# A minibinder against a Cerasicoccus toxin-antitoxin protein

The target is a Cerasicoccus protein described as the cytotoxic translational repressor of a toxin-antitoxin stability system, and the sequence may represent one domain of it.

Target sequence: MFEVTFSDQSMAMLNRLDITVQMPIIERFSGLTNQDLKTGADELGKFERGGKTYYRLRAGDFRIYFEIFSDNRLFSHYILHKHTMADFIFRFKLPYREETLVEQNQSFWQYVESLARQPQTDRLPDEHQDPNGHV

Starting binder, 82 residues: SLADRPGYVVRRYPLDPDQPDIYAYLGVERTEGEPEVKVRGDEYDSKTKEVLASVTFTVPLKDVNEEKLLAEILRRWEELRQ

Backbone model:
């Protein structure tokens, strides 16, 4: 019963995906229920950042990072490919790999934002690389 | 409402109780300062993971109405199927 909404980064990521990849992501996010959020399904996690609770939904190879607003609205801040976190862990030589711990690390989000400023950078052709929305 | 603030809003609707896995997805994108919004309607089978129909069009912001937009999406999908 949630209204689902998207940041500029989330929209940009979705728009780079073929519709057949995009729609399952939207389906998983749109299909969340209050019971799912309360019990914490296997694909759903949460973490604290700056005194606020954020959620992560796994939708295939993608992770939707979202917040719940008081008006029954879900707001996706980021839609990231699973390799974004893996790349961060590797490049920054983190001594841990637990998703929740990485998600609480401000450097991870700074890394994510820096990728948004590199619209078509170092990947091979034909891959959609939009870890964050363009500015 | 669907266009109360800038951004992209998606709602989904069951279409047929005999086909409970098929939904209409209504997407409305409002850009700050623009007088029109972009509307997208996707018919999606969640069981087969197939997009059955997809349309995109624009409407004036003042004309954004959930029921009318859904009806327009359904109408445009039917035109595609003929």
């Amino acid at each position: 019963m949630f209204e689902v909404t998207f940041s500029d980064q989330s929209m940009a990521m979705l728009n780079r995906l073929d519709i057949t990849v995009q729609m399952p992501i939207i389906e998983r996010f749109s299909g969340l229920t209050n019971q799912d959020l309360k019990t914490g399904a296997d694909e759903l996690g949460k973490f604290e950042r700056g005194g606020k609770t954020y959620y992560r939904l796994r939708a295939g190879d993608f992770r939707i990072y979202f917040e719940i607003f008081s008006d029954n609205r879900l707001f996706s801040h980021y839609i990231l490919h699973k390799h974004t976190m893996a790349d961060f862990i590797f490049r920054f030589k983190l001594p841990y790999r637990e998703e929740t711990l990485v998600e609480q690390n401000q450097s991870f989000w700074q890394y994510v934002e820096s990728l948004a400023r590199q619209p078509q950078t170092d990947r091979l052709p034909d891959e959609h690389q939009d870890p964050n929305g363009h500015v | 409402s669907l266009a109360d603030r800038p951004g992209y809003v998606v709602r989904r609707y069951p279409l047929d109780p005999d086909q409970p896995d098929i939904y209409a997805y209504l997407g409305v994108e409002r850009t700050e300062g623009e007088p029109e919004v972009k509307v997208r309607g996707d018919e999606y089978d969640s069981k087969t993971k197939e997009v059955l129909a997809s349309v995109t069009f624009t409407v004036p912001l003042k004309d954004v109405n959930e029921e009318k937009l859904l009806a327009e999406i359904l109408r445009r999908w039917e035109e595609l199927r003929q």

The site combines a strand at the target's Glu3 to Phe6 with a helical surface running from Met11 to Gly31. The binder's first strand pairs with the target strand, while its other strands face the helical surface. Every structure and binding outcome here comes from computation, not experiment. Each round mutates the best design so far, called the current lead, and is judged against it.

## Round 1: R5E and Y25T

The binder's Arg5, in a loop, lies near the like-charged target Arg73, and its Tyr25, on the second strand, rests against target Met23, Ile26 and Glu27. Together, R5E and Y25T are predicted to make a far poorer binder. The variant cannot be placed reliably on the target. Losing the ring may outweigh any relief of charge repulsion, but the two effects cannot be separated.

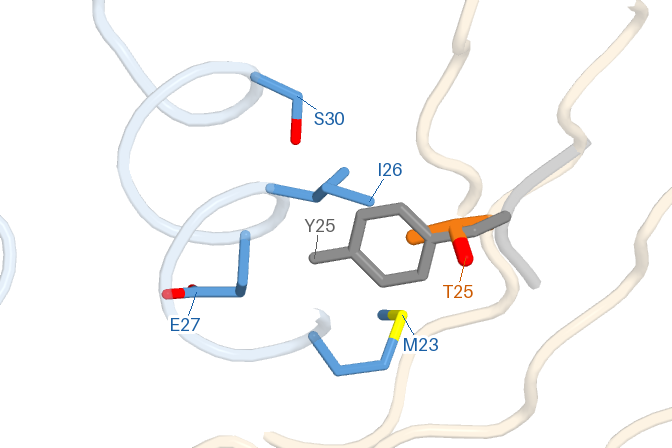
Y25T beside target Met23, Ile26, Glu27 and Ser30, with the old side chain gray, the new one orange and target residues blue. These views use one predicted model apiece and draw its polar contacts as dashes; some don't hold up in repeat predictions, and the text doesn't count them.

## Round 2: D42K

Asp42, on the binder's third strand, touches target Met23. With D42K in place, predicted binding is much worse. Lysine reaches target Ile19 as well as Met23, and the binder adopts a different pose. A long, charged side chain probably fits this greasy patch badly.

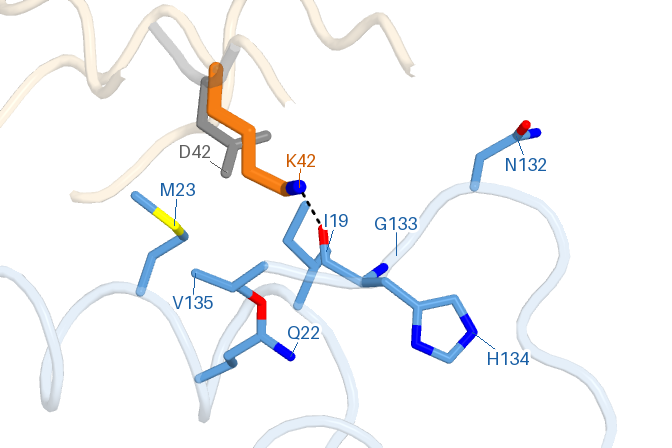
D42K with nearby target residues, including Ile19, Gln22 and Met23.

## Round 3: V9R and Y25R

The binder's Val9, on the first strand, lies against target Glu3 and Thr5, while Tyr25 covers Met23, Ile26 and Glu27. After V9R and Y25R, modelled binding moves sharply downward. No dependable pose emerges. Nearby target glutamates apparently do not compensate for the lost packing, though either arginine could be responsible.

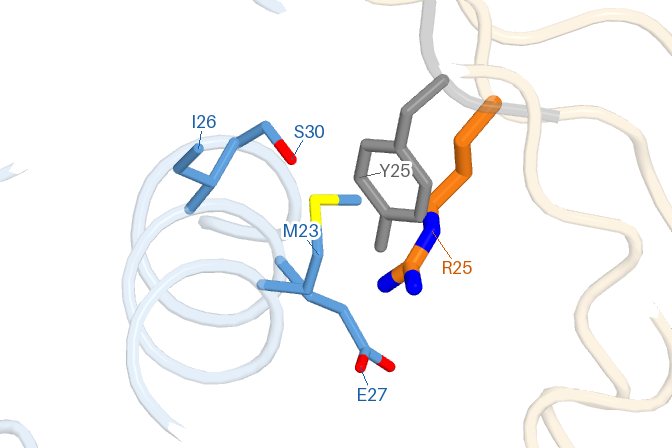
Y25R near target Met23, Ile26, Glu27 and Ser30.

## Round 4: Y25K and S46P

The binder's Tyr25 and its loop residue Ser46 both contact target Glu27. Following Y25K and S46P, the binder is expected to bind far more weakly. Its position is again uncertain. Lysine lacks the ring's flat face and proline may distort the loop, so both are suspects.

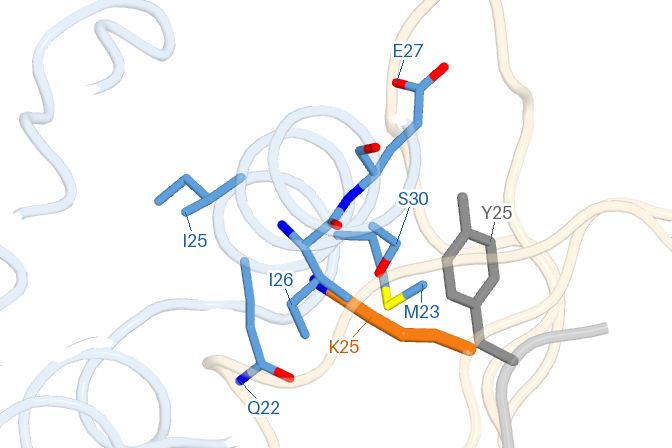
Y25K, laid onto the earlier design's pose, near target Met23, Ile26 and Glu27.

## Round 5: V51F

Val51, on the binder's fourth strand, sits against target Ile19 and Met23. The prediction for V51F is that binding is down. Phenylalanine keeps both partners and adds target Thr20, while binder Val10 gains Ile26. Extra contact need not mean a better fit, and the ring may crowd a space suited to valine.

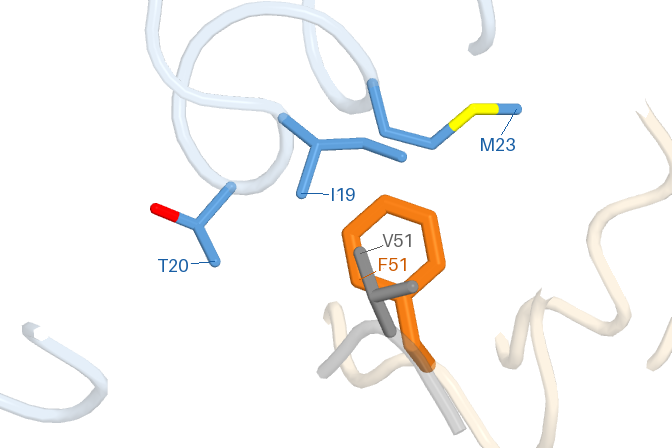
V51F beside target Ile19, Thr20 and Met23.

## Round 6: R40T

Arg40, on the binder's third strand, hydrogen-bonds to target Gln22. For the R40T variant, the computed interface binds about as well as before. Threonine makes no lasting contact, which suggests that the bond contributes little. The starting design remains the current lead.

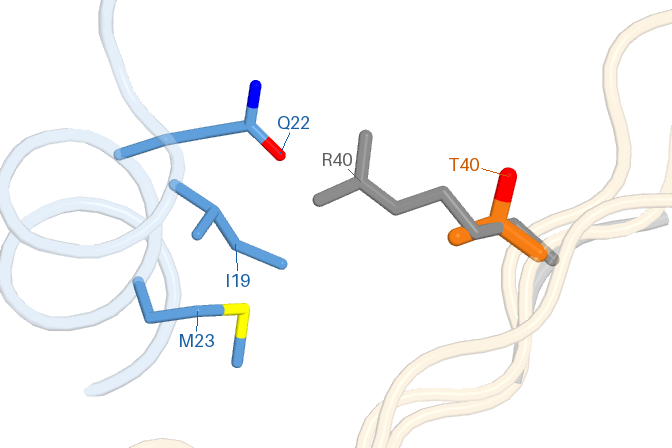
R40T near target Ile19, Gln22 and Met23.

## Round 7: S54F

Ser54, on the binder's fourth strand, only grazes target Ile19. S54F is predicted to leave binding essentially unchanged. The ring does settle against Ile19, but this contact may be too peripheral to matter, and the mutation is not kept.

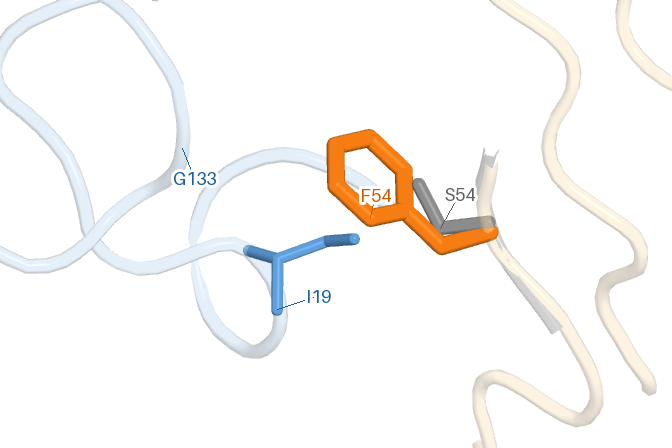
S54F near target Ile19 and Gly133.

## Round 8: V10A

The binder's Val10, on the first strand, hydrogen-bonds backbone to backbone with target Val4, and its side chain meets Val4 and Phe6. With V10A, the binder is predicted to bind far worse. It no longer has a reliable pose. Alanine can make the same backbone bonds, so the strand pairing probably also needs valine's hydrophobic bulk or its preference for strand geometry.

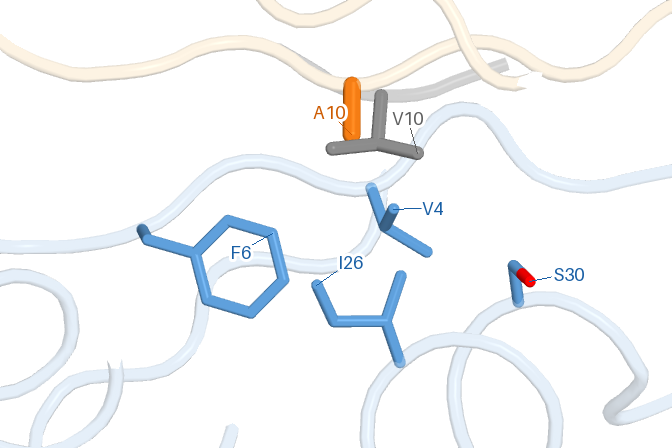
V10A among target Val4, Phe6, Ile26 and Ser30.

## Round 9: Y25F

Y25F removes only the hydroxyl from the binder ring that covers target Met23, Ile26 and Glu27. In the model, binding moves upward. Phenylalanine retains all three contacts, and binder Arg12 gains a salt bridge with Glu27 and hydrogen bonds to the Glu27 backbone and Ser30. Removing a polar group from a largely hydrophobic patch may let the neighbouring side chains settle better. This variant becomes the current lead.

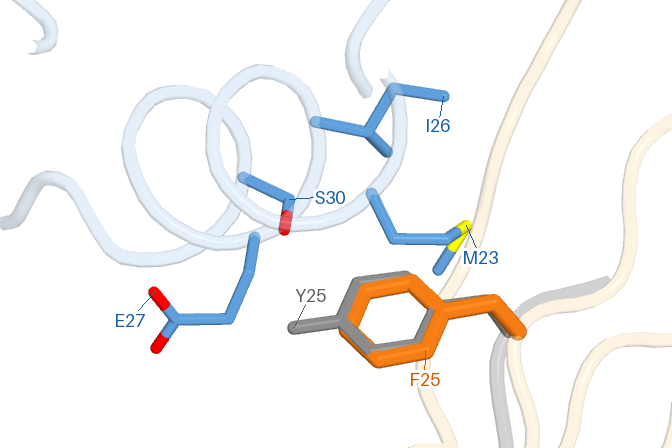
Y25F against target Met23, Ile26, Glu27 and Ser30.

## Round 10: F25Q

The binder's Phe25 now spans target Met23, Ile26 and Glu27. Following F25Q, the binder is expected to hold the target much more weakly. No trustworthy pose is found. Since this mutation stands alone, it shows directly that a flexible, polar side chain is a poor substitute for the ring in the model.

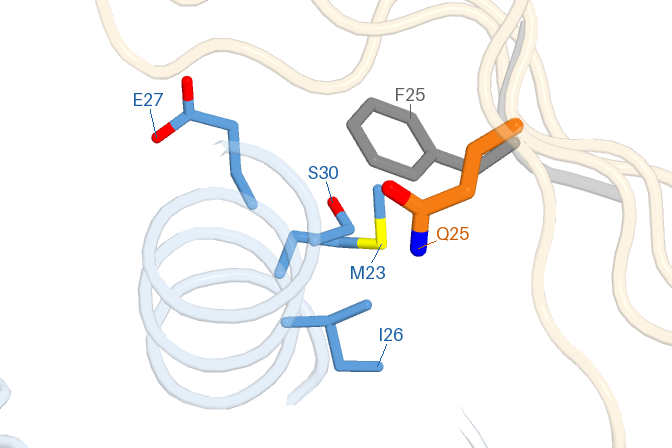
F25Q near target Met23, Ile26, Glu27 and Ser30.

## Round 11: D42N

D42N neutralizes the binder aspartate that touches target Met23, with little change in size. The computed verdict is that binding is up. Asparagine keeps that contact, binder Arg12 now touches target Met1, and binder Arg40 switches its hydrogen bond from Gln22 to Asn15. A neutral amide is probably cheaper to bury beside methionine than either aspartate or lysine. D42N joins Y25F in the current lead.

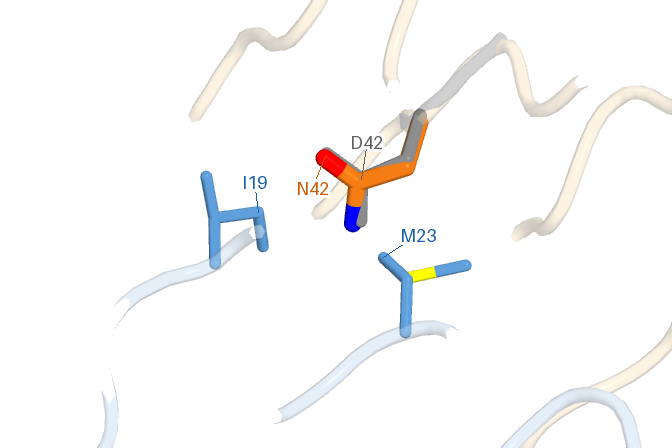
D42N beside target Ile19 and Met23.

## Round 12: R40Y and S46H

The binder's Arg40 bonds to target Asn15, and Ser46 touches Glu27. With R40Y and S46H, the interface is predicted to bind worse. Tyrosine has no persistent partner, while histidine stays against Glu27. Because R40T was tolerated earlier, added bulk seems a likelier cause than the lost bond, but neither mutation is isolated.

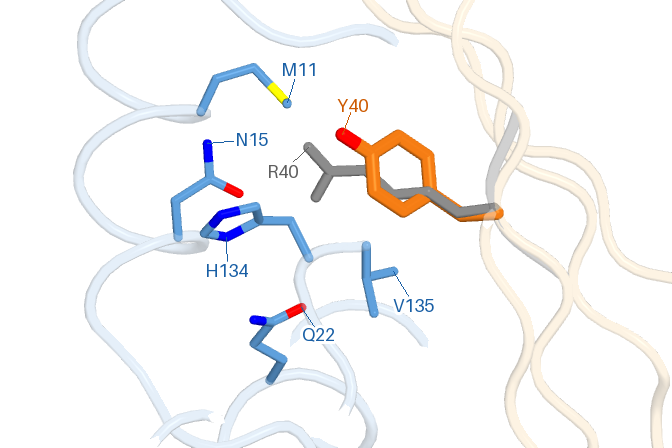
R40Y with nearby target residues, including Met11, Asn15 and Gln22.

## Round 13: P14Q and L74V

Neither Pro14, in a binder loop, nor Leu74, in its helix, has a consistent contact with the target. Against the current lead, P14Q and L74V are predicted to give a better binder. The new residues also stay off the interface, so contacts do not explain the gain. Both are carried forward, with neither credited alone.

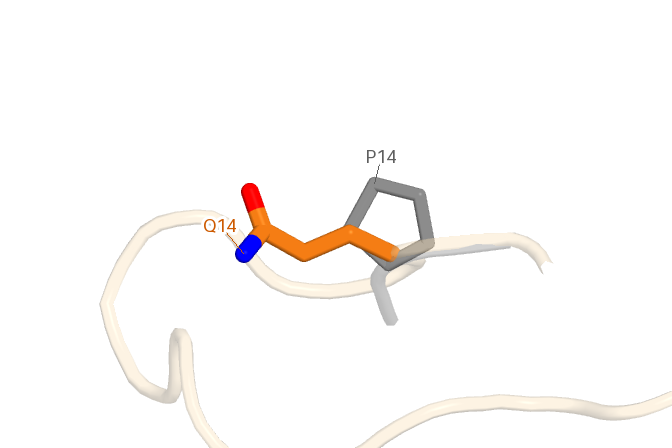
P14Q, with no target residue close enough to draw.

## Round 14: N42F and Y44A

On the binder's third strand, Asn42 touches target Met23, and Tyr44 covers Met23, Pro24 and Glu27. With N42F and Y44A in place, predicted binding is far worse. Phe42 reaches Ile19, Met23 and Ile26, but Ala44 keeps only Met23. Binder Phe25 loses Met23 and Arg12 loses its bond to Ser30, although Lys49 forms a salt bridge with Glu27. Relocating the aromatic bulk seems to disturb the surrounding fit, and either mutation could contribute.

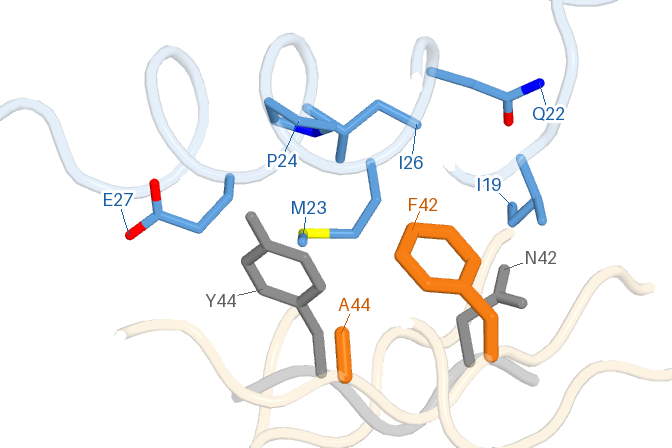
N42F and Y44A near target Ile19, Met23, Pro24, Ile26 and Glu27.

## Round 15: E29Y

Glu29, on the binder's second strand, just brushes target Met11 and Asn15. After E29Y, modelled binding moves downward. Tyrosine only skims Met11, and such marginal contacts offer no clear reason for the decline.

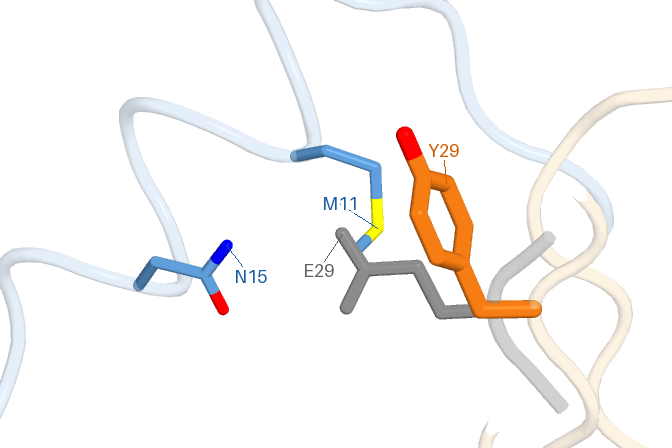
E29Y near target Met11 and Asn15.

## Round 16: R81K

Arg81, in the binder's helix, makes no sustained contact with the target. Following R81K, the binder is expected to bind about as strongly as before. Lysine preserves the charge and likewise has no partner. The current lead stays.

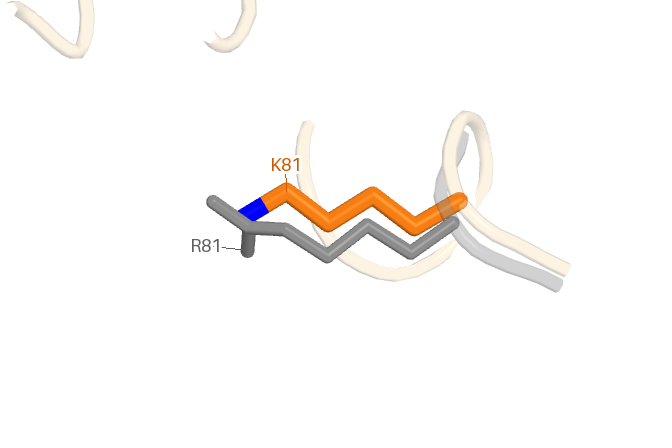
R81K, with no target residue within drawing range.

## Round 17: F25V

F25V puts a smaller hydrophobic residue where the binder's ring meets target Met23, Ile26 and Glu27. The prediction is that binding is steeply down. Valine reaches only Met23. Binder Arg12 loses its hydrogen bonds to the Glu27 backbone and Ser30, and Arg11 loses its packing against Glu3. Hydrophobicity alone appears insufficient without the ring's breadth.

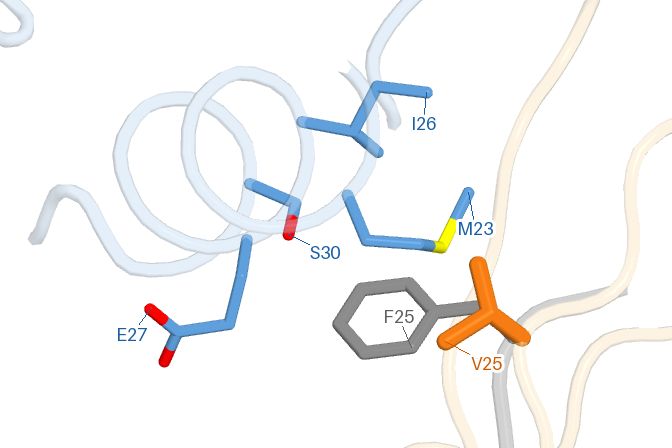
F25V near target Met23, Ile26, Glu27 and Ser30.

## Round 18: P35R

Pro35, in a binder loop, has no regular partner on the target. For the P35R variant, the computed interface binds much as before. Arginine finds no partner either, and a new contact between binder Lys49 and target Asn132 brings no evident benefit. The mutation is not kept.

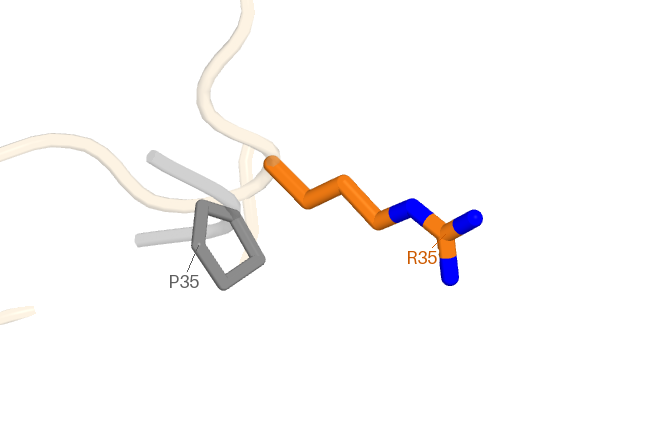
P35R, with no target residue near enough to show.

## The resulting design

The best design is the one from round 13, carrying P14Q, Y25F, D42N and L74V. It is predicted to bind far better than the starting design, with a confidently modelled interface.

Final sequence: SLADRPGYVVRRYQLDPDQPDIYAFLGVERTEGEPEVKVRGNEYDSKTKEVLASVTFTVPLKDVNEEKLLAEIVRRWEELRQ

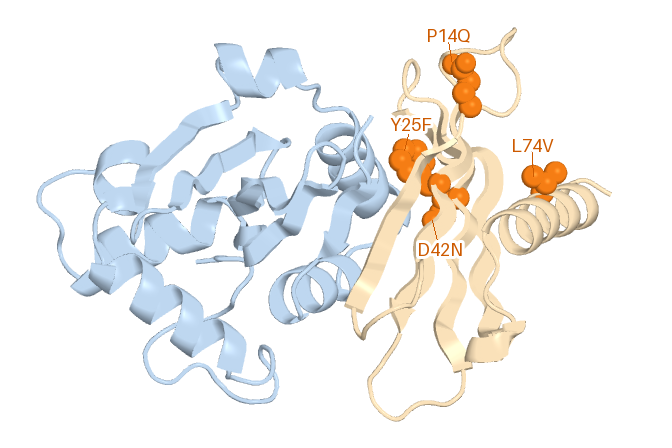
The final complex, with the target pale blue, the binder pale orange and side chains that differ from the start as orange spheres.

## What this target wants

The predictions favor a paired strand, with the backbones of binder Tyr8 and Val10 bonded to target Phe6 and Val4, and valine rather than alanine at position 10. Alongside, binder Arg11 and Arg12 form salt bridges with target Glu3 and Glu27, though neither arginine is tested by mutation.

On the helical surface, they favor an aromatic ring at binder position 25, preferably phenylalanine, over target Met23, Ile26 and Glu27. Around Met23, they favor small, neutral asparagine at position 42 and compact valine at 51. Tyr44 is probably worth keeping, although it is only replaced alongside another mutation.

The predictions disfavor small or polar replacements for the ring at 25, charge at 42 and added bulk at 51. Aromatics at the margins, positions 29 and 54, bring no predicted gain.